A tyrosine sits at the end of a largely hydrophobic stretch of helix on our target, a HAD-IA family hydrolase from Actinomycetota, offering a binder both an aromatic ring and a hydroxyl group. We start with a three-helix minibinder of 69 residues. Every structure and binding outcome here is computed, with nothing measured at the bench.

Target: MRNIRALVVDYGGVLTTPLQDAMVAFVTDIGLELQDFIRIALAPYAGGEDSLITDFETGRISEKEFSTAFALRLGDLTGKEIDPENLVARMFGGVRLEESMLEAVARVRAGGFKTALLSNSWGLDLYPKHRFAQLFDAVVISGEVGLRKPDRAIFDLLLEKLQVEPEACLFVDDHPAHLHAAAELGINTLLHVTPERSIAGLEAALDLDLSG

Starting binder: MSEEEFLEKYGALEIRNGFYFILKVGLRMGIKEREQVKKFLDLIKEVVDELGIEEMKKVYDEIYKEVLE

The predicted pose of the binder on its target:
């Protein structure tokens, strides 16, 4: 039996509604065809690295700098003129908090576990930080620390802030590569698919009743 | 593990996650029947080839099998 003492959760798609739904809504609203969506989604992988997204996620460029450059990239890929104004907010405007997951985190913390947020950011203003003080013992956001998942350094920083061994952590994320990177460090992982599955997985792993 | 081996390993996982994100978006757009999914994967392949993303070309057949077989 693993002796789990800390819960680490992702923000996007875990404490929020699925990011895919927001992306479908955004692509639909600006009139992109499916092939153009695929080009946009795959363009960061061309050449093996994408400094624009990485720079934004790690806070090396501002949201305004990112929005200007990304709108031009979208225009080049699609042949459409994309307004950079509030682009990030428009891309994620349909994203909502998943209150059942926030409640689950709160109950885990009340159950005596340390809790932490570990998130790759797309804009620092989208986080409901006023909610974090009562939910988390540590908050690690890539744009604030200059590191990102799946790089080992951000997991090392998280473990240092929590003051726990990797084997005492359970990490919940909807991104398999992030989970694999954490597992290489000895962190226990749980793939998030739906709130119901994650809550059931937390109940089993932590031996808690997380229903009201 | 060398830094080069580490980066290659996690780079491949990032590539696979890119496929899964696109496939999840397709599913939410109603692309869920086998023939539709096959056509969607064919379109993804066309864009991978168009953009010259060699890392994705290397794993495309594995993703295809995982999704359709």
């Amino acid at each position: 039996m693993r002796n789990i003492r800390a819960l680490v959760v992702d923000y996007g798609g875990v404490l929020t509604t699925p990011l895919q739904d927001a992306m479908v809504a955004f692509v639909t609203d600006i009139g992109l065809e499916l092939q153009d969506f695929i080009r946009i989604a795959l363009a960061p992988y061309a050449g093996g690295e994408d400094s624009l997204i990485t720079d934004f996620e790690t806070g090396r460029i501002s949201e305004k700098e990112f929005s200007t450059a990304f709108a031009l990239r979208l225009g080049d890929l699609t042949g459409k003129e994309i307004d950079p104004e509030n682009l990030v907010a428009r891309m994620f405007g349909g994203v909502r908090l998943e209150e059942s997951m926030l409640e689950a985190v709160a109950r885990v913390r009340a159950g005596g576990f340390k809790t932490a947020l570990l998130s790759n950011s797309w804009g620092l203003d989208l986080y409901p930080k006023h909610r974090f003080a009562q939910l988390f013992d540590a908050v690690v956001i890539s744009g604030e620390v200059g590191l990102r998942k799946p790089d080992r350094a951000i997991f090392d920083l998280l473990l240092e802030k929590l003051q726990v061994e990797p084997e005492a952590c359970l990490f919940v994320d909807d991104h398999p590569a992030h989970l694999h990177a954490a597992a290489e460090l000895g962190i226990n992982t749980l793939l998030h698919v739906t709130p119901e599955r994650s809550i059931a997985g937390l109940e089993a792993a932590l031996d808690l009743d997380l229903s009201g | 593990m060398s830094e080069e081996e580490f980066l290659e390993k996690y780079g491949a996982l990032e590539i696979r996650n890119g496929f899964y994100f696109i496939l999840k978006v397709g599913l939410r757009m109603g692309i869920k029947e086998r023939e539709q999914v096959k056509k969607f994967l064919d379109l993804i392949k066309e864009v991978v080839d168009e953009l010259g993303i060699e890392e994705m070309k290397k794993v495309y057949d594995e993703i295809y099998k995982e999704v359709l077989e």

That tyrosine is the target's Y45. The binder's first helix touches it while spanning the site from Q20 to E184, and the second lies against the target's L34, I38 and L42. Each candidate mutates the working design, meaning the best binder so far, and is compared with it.

## Positions 13 and 21

L to R at position 13, with F to L at position 21, is a predicted loss for binding. Both sit in the first helix. L13 rests against the target's A177 and H180, while arginine finds no steady partner. F21 meets the target's Q20 and M23, while leucine turns to F37, and the binder shifts. Either lost patch of packing could be responsible, and neither mutation is kept.

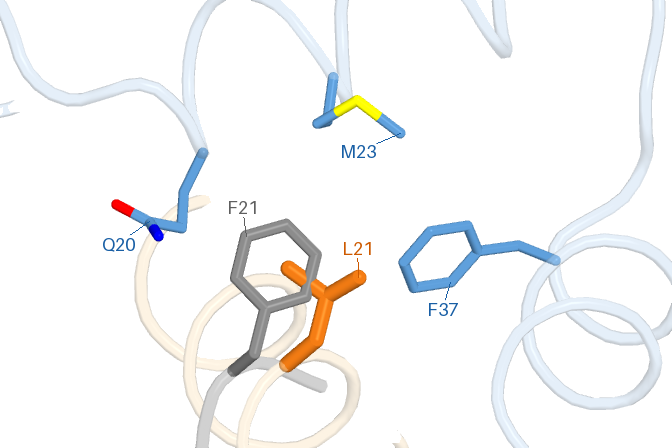
F to L at position 21, with the old side chain in gray, the new one in orange and the target's Q20, M23 and F37 in blue. Only one of the repeated predictions is pictured each time, with dashes for its possible hydrogen bonds; the text goes by what most predictions agree on, which may be fewer bonds.

## Positions 31 and 43

In the models, I to M at position 31 plus L to S at position 43 appears to compromise binding severely. Loop residue 31 loses only a faint touch on the target's L34. In the second helix, L43 nestles against the target's L34, Q35 and I38, which serine hardly reaches, and the pose moves. Serine is probably too small and polar here, though the pair is tested, and dropped, together.

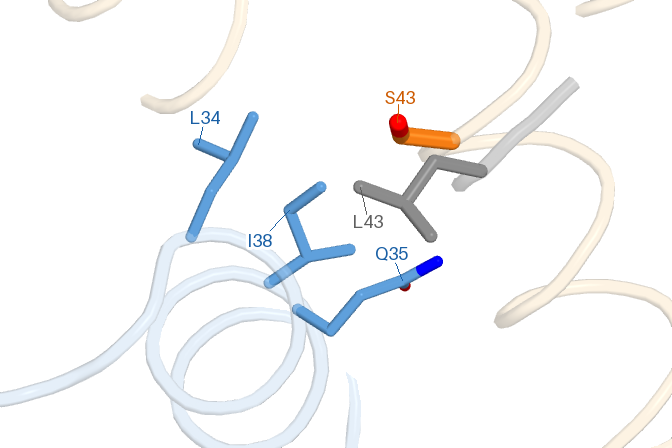
L to S at position 43, beside the target's L34, Q35 and I38.

## Positions 40 and 43

With F to L at position 40 and L to I at position 43, binding is expected to be maintained. Residue 40 keeps the target's L34 but releases I38, while residue 43 keeps Q35 and I38 but releases L34. Between them they still cover the patch with hydrophobic side chains, which may be enough. The working design stays unchanged, as it does after any tie.

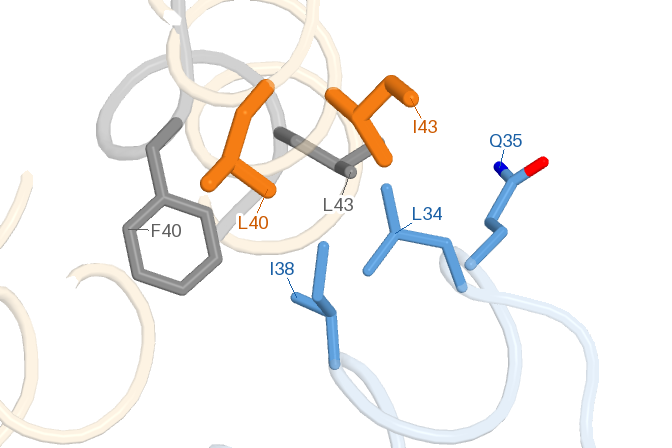
L to I at position 43 and F to L at position 40, with the target's L34, Q35 and I38.

## Position 14

The computed outcome for E to D at position 14, against the working design, is a wash. This first-helix glutamate leans on the target's P150, whereas the shorter aspartate only grazes Y45, H175 and A177. The charge is preserved, and the proline contact seems dispensable.

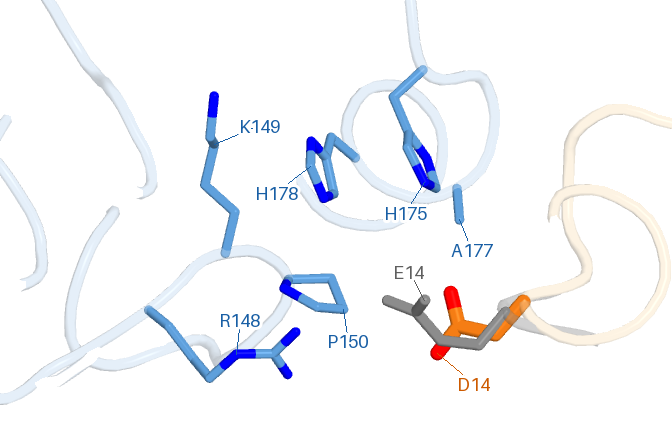
E to D at position 14, among target residues including P150, H175 and A177.

## Positions 6 and 47

F to V at position 6, with V to L at position 47, is predicted to be binding-neutral. F6 has only a glancing contact with the target's R152 to lose. In the second helix, residue 47 holds on to the target's I38 and R39 and trades L42 for Q35, apparently an even exchange.

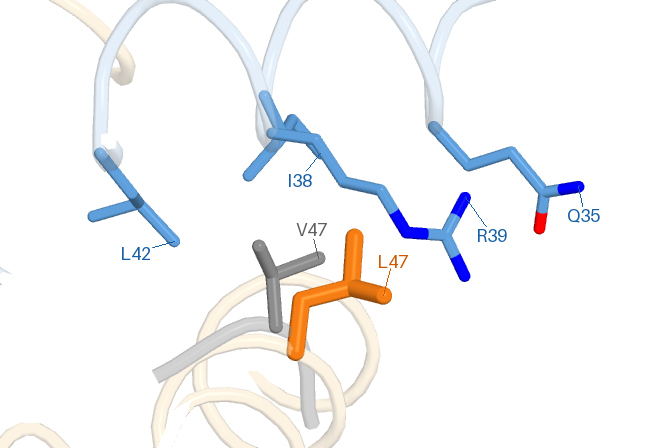
V to L at position 47, with the target's Q35, I38, R39 and L42.

## Position 10

As modelled, Y to L at position 10 appears to be neutral. The first-helix tyrosine lies on the target's H180, A181 and E184, and leucine makes no lasting contact. New interactions elsewhere may compensate, including a salt bridge from the binder's E8 to the target's R197.

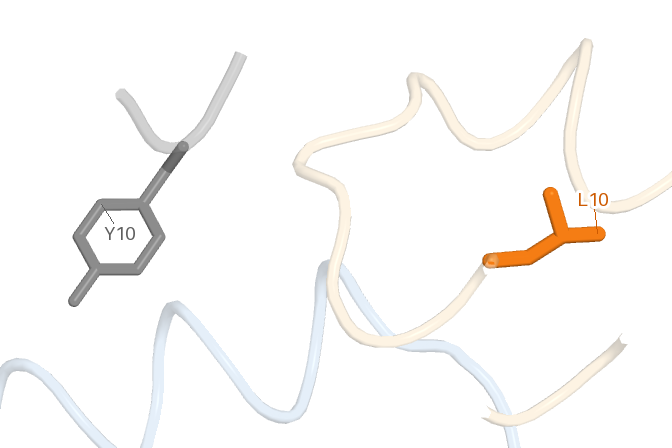
Y to L at position 10, with the old binder laid onto the new pose and no target residue close enough to draw.

## Positions 9 and 43

With K to H at position 9 and L to W at position 43, predicted binding is reduced. Histidine loses the lysine's salt bridge to the target's E184. Tryptophan keeps the target's Q35 but leaves L34 and I38, perhaps being too bulky to settle where leucine and isoleucine fit. Either could explain the result, and both are discarded.

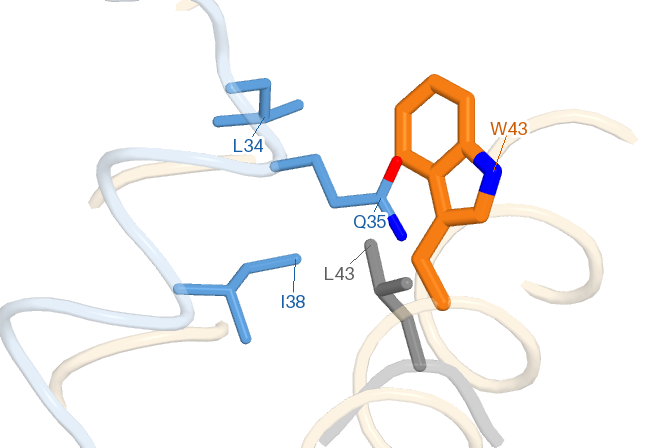
L to W at position 43, near the target's L34, Q35 and I38.

## Position 18

Compared with the working design, the modelled outcome for G to Y at position 18 is a loss. The first-helix glycine just brushes the target's Y45. Tyrosine presses against A41 and Y45 and hydrogen-bonds to the A41 backbone, but the binder's M56 loses its own hold on Y45. The ring may crowd a close approach between helices, so glycine stays.

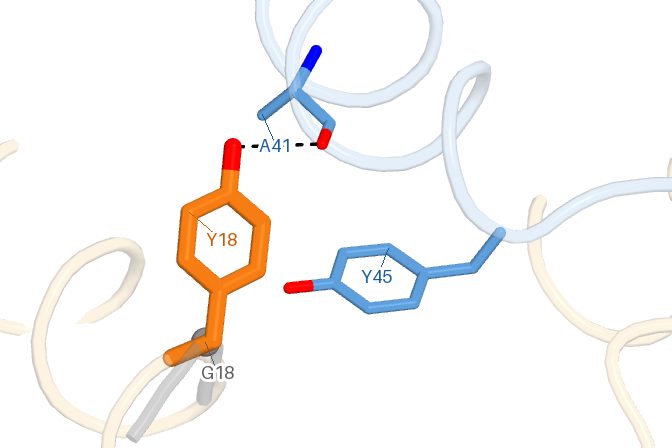
G to Y at position 18, with the target's A41 and Y45.

## Positions 15 and 24

I to L at position 15, with K to Q at position 24, is a predicted gain for binding. Both first-helix residues keep their target partners, Y45 and Q20 respectively, and the binder's F21 now also reaches the target's L19. Leucine may fit the ring better, or neutral glutamine may suit Q20, but their contributions can't be separated. Both enter the working design.

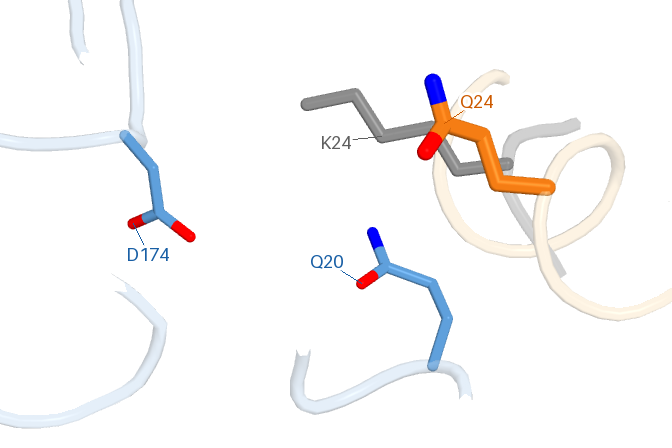
K to Q at position 24, with the target's Q20 and D174.

## Leucine at position 25

In the calculations, V to L at position 25 appears to weaken binding sharply. In the working design, this first-helix valine tucks against the target's Q20, M23 and F37. Leucine contacts V24 and F37 instead, while the binder's F21 and I22 lose the target's L19 and F37 respectively. One extra carbon seems enough to disturb the neighbours, and valine stays.

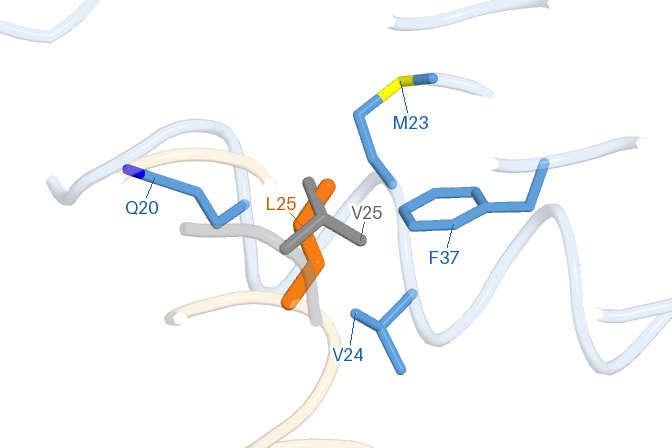
V to L at position 25, with the target's Q20, M23, V24 and F37.

## Position 12

With A to P at position 12, binding is expected to be enhanced. Neither residue touches the target steadily. Elsewhere, the binder's Y10 gains the target's A177, and its E3 comes near the like-charged E49 of the target. These contacts don't readily explain the gain, though proline might usefully bend the first helix. It joins the working design.

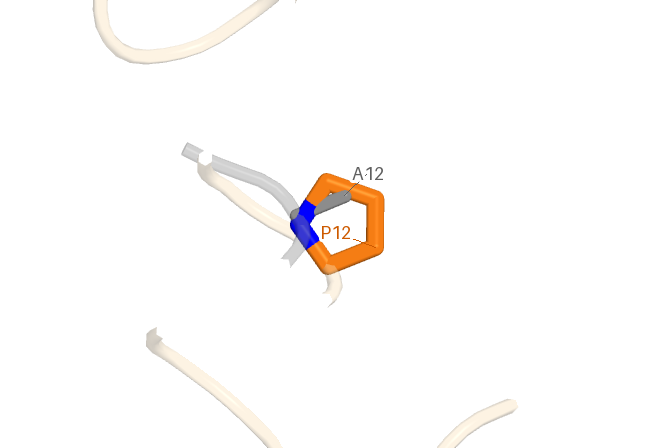
A to P at position 12, with no target residue near enough to draw.

## Phenylalanine at position 25

The computed outcome for V to F at position 25, relative to the working design, is a large loss. The ring keeps the target's M23 and F37, gives up Q20 and spreads onto V24, V27 and L34. Farther along the helix, the binder's F6 and Y10 lose the target's P150 and A177 respectively. As with leucine, added bulk probably unseats other contacts, and the mutation is dropped.

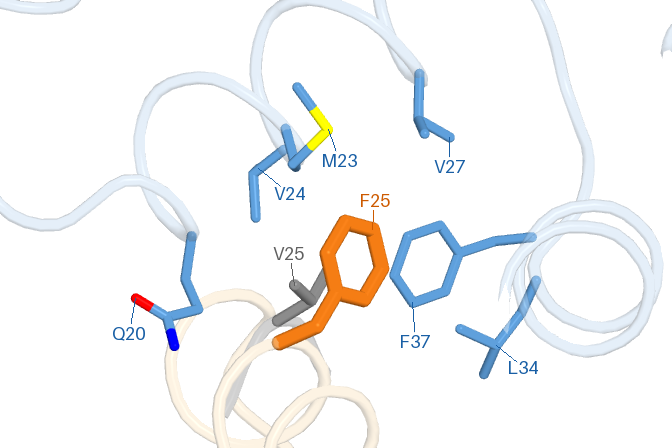
V to F at position 25, with the target's Q20, M23, V24, V27, L34 and F37.

## Positions 25 and 46

V to F at position 25, with E to D at position 46, is a large predicted loss for binding. The ring makes the same contacts as before, and second-helix residue 46 gives up a slight touch on the target's Q35. Phenylalanine alone suffices for such a result, and aspartate offers no rescue. Neither is kept.

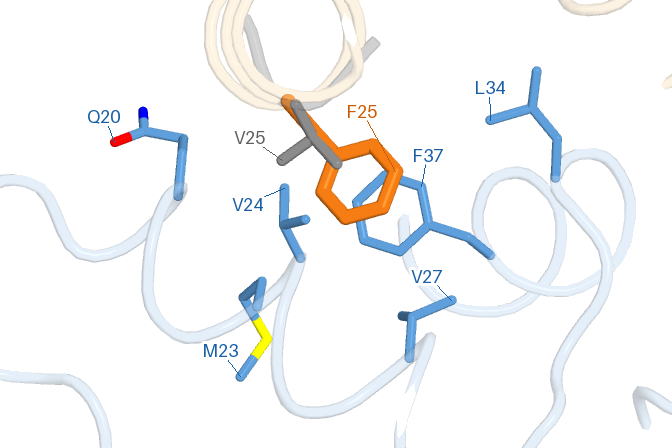
V to F at position 25 in this candidate, among target residues including M23, V27 and F37.

## Position 40

According to the models, F to K at position 40 appears to compromise binding badly. This second-helix residue keeps the target's L34 and loses I38. Leucine loses that same contact without apparent harm in the earlier pair, so the likelier problem is placing a charge against a hydrophobic surface. Phenylalanine stays.

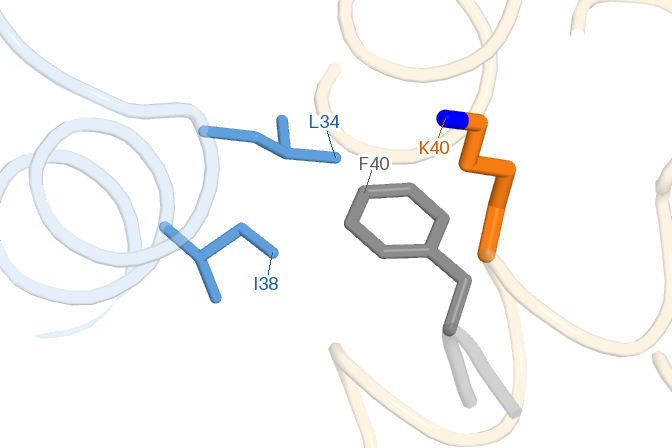
F to K at position 40, beside the target's L34 and I38.

## Position 28

With R to K at position 28, predicted binding is maintained. This first-helix residue lets go of the target's V24 but retains Q20 and the salt bridge to D21. Either positive side chain seems to serve, and the working design keeps arginine.

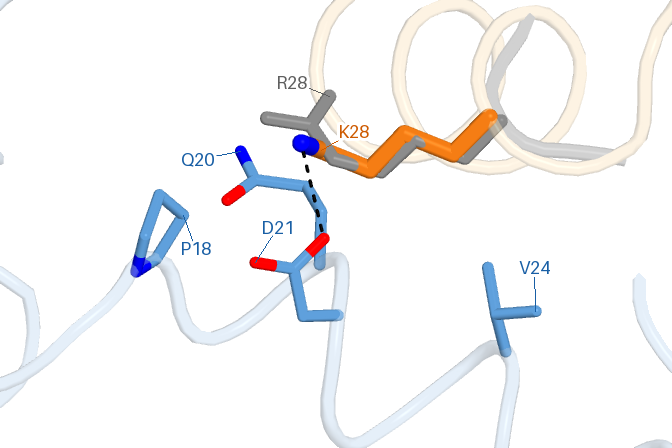
R to K at position 28, with the target's P18, Q20, D21 and V24.

## Positions 51 and 53

Set against the working design, L to F at position 51 plus I to N at position 53 is computed to be a wash. At the end of the second helix, phenylalanine extends leucine's contact with the target's L42 to R39, A43 and A46. In the following loop, asparagine swaps packing against the target's L42, Y45 and A46 for a hydrogen bond to the A46 backbone. Gains and losses may cancel.

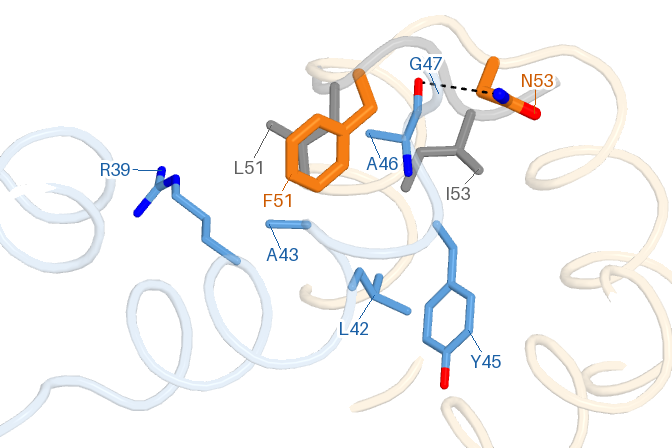
L to F at position 51 and I to N at position 53, with target residues including R39, L42, Y45 and A46.

## Position 21

F to P at position 21 is a large predicted loss for binding. The ring covers the target's L19, Q20 and M23, and proline holds none of them. The salt bridge from the binder's K9 to the target's E184 also goes. Proline removes a broad hydrophobic surface and may distort the helix too, so it is rejected.

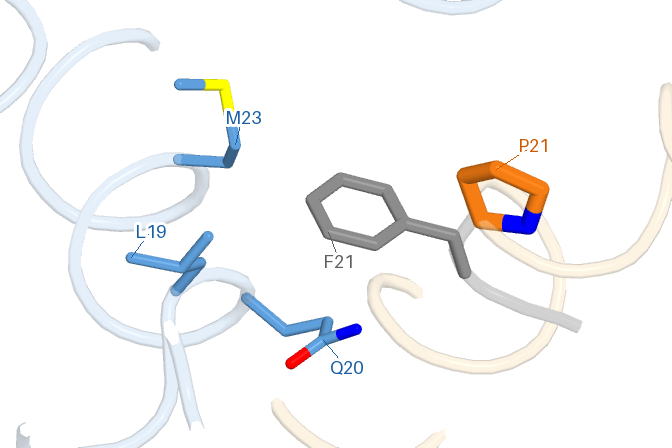
F to P at position 21, with the target's L19, Q20 and M23.

## The resulting design

The best design carries A to P at position 12, I to L at position 15 and K to Q at position 24. It is predicted to bind far better than the start, with a confidently modelled interface.

Final binder: MSEEEFLEKYGPLELRNGFYFILQVGLRMGIKEREQVKKFLDLIKEVVDELGIEEMKKVYDEIYKEVLE

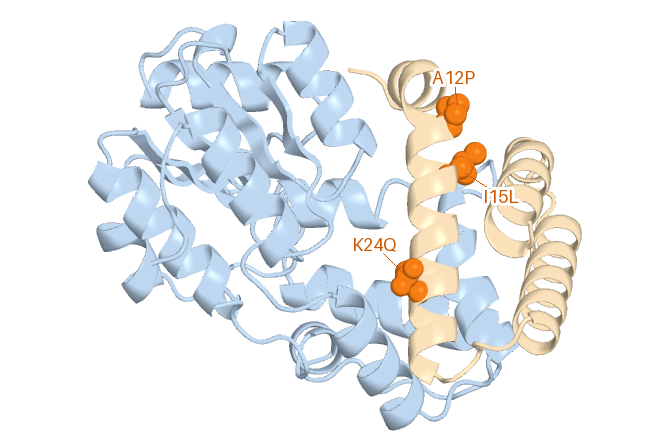
The final complex, with the target in pale blue, the binder in pale orange and side chains that differ from the start as orange spheres.

## What this target wants

The predictions favor a closely fitted hydrophobic interface. On the binder's first helix, that means phenylalanine at 21 against the target's L19, Q20 and M23, compact valine at 25, and glycine at 18 beside the target's Y45. On the second, positions 40 and 43 should cover the target's L34 and I38, with phenylalanine or leucine at 40 and leucine or isoleucine at 43.

The models also favor proline at binder position 12 and the pairing of leucine at 15 with glutamine at 24. They accept either arginine or lysine at 28, and tolerate the changes tried at 6, 10, 14, 47, 51 and 53. They disfavor extra bulk at 18 or 25, lysine at 40 and proline at 21, and probably serine or tryptophan at 43, though those appear only in paired mutations.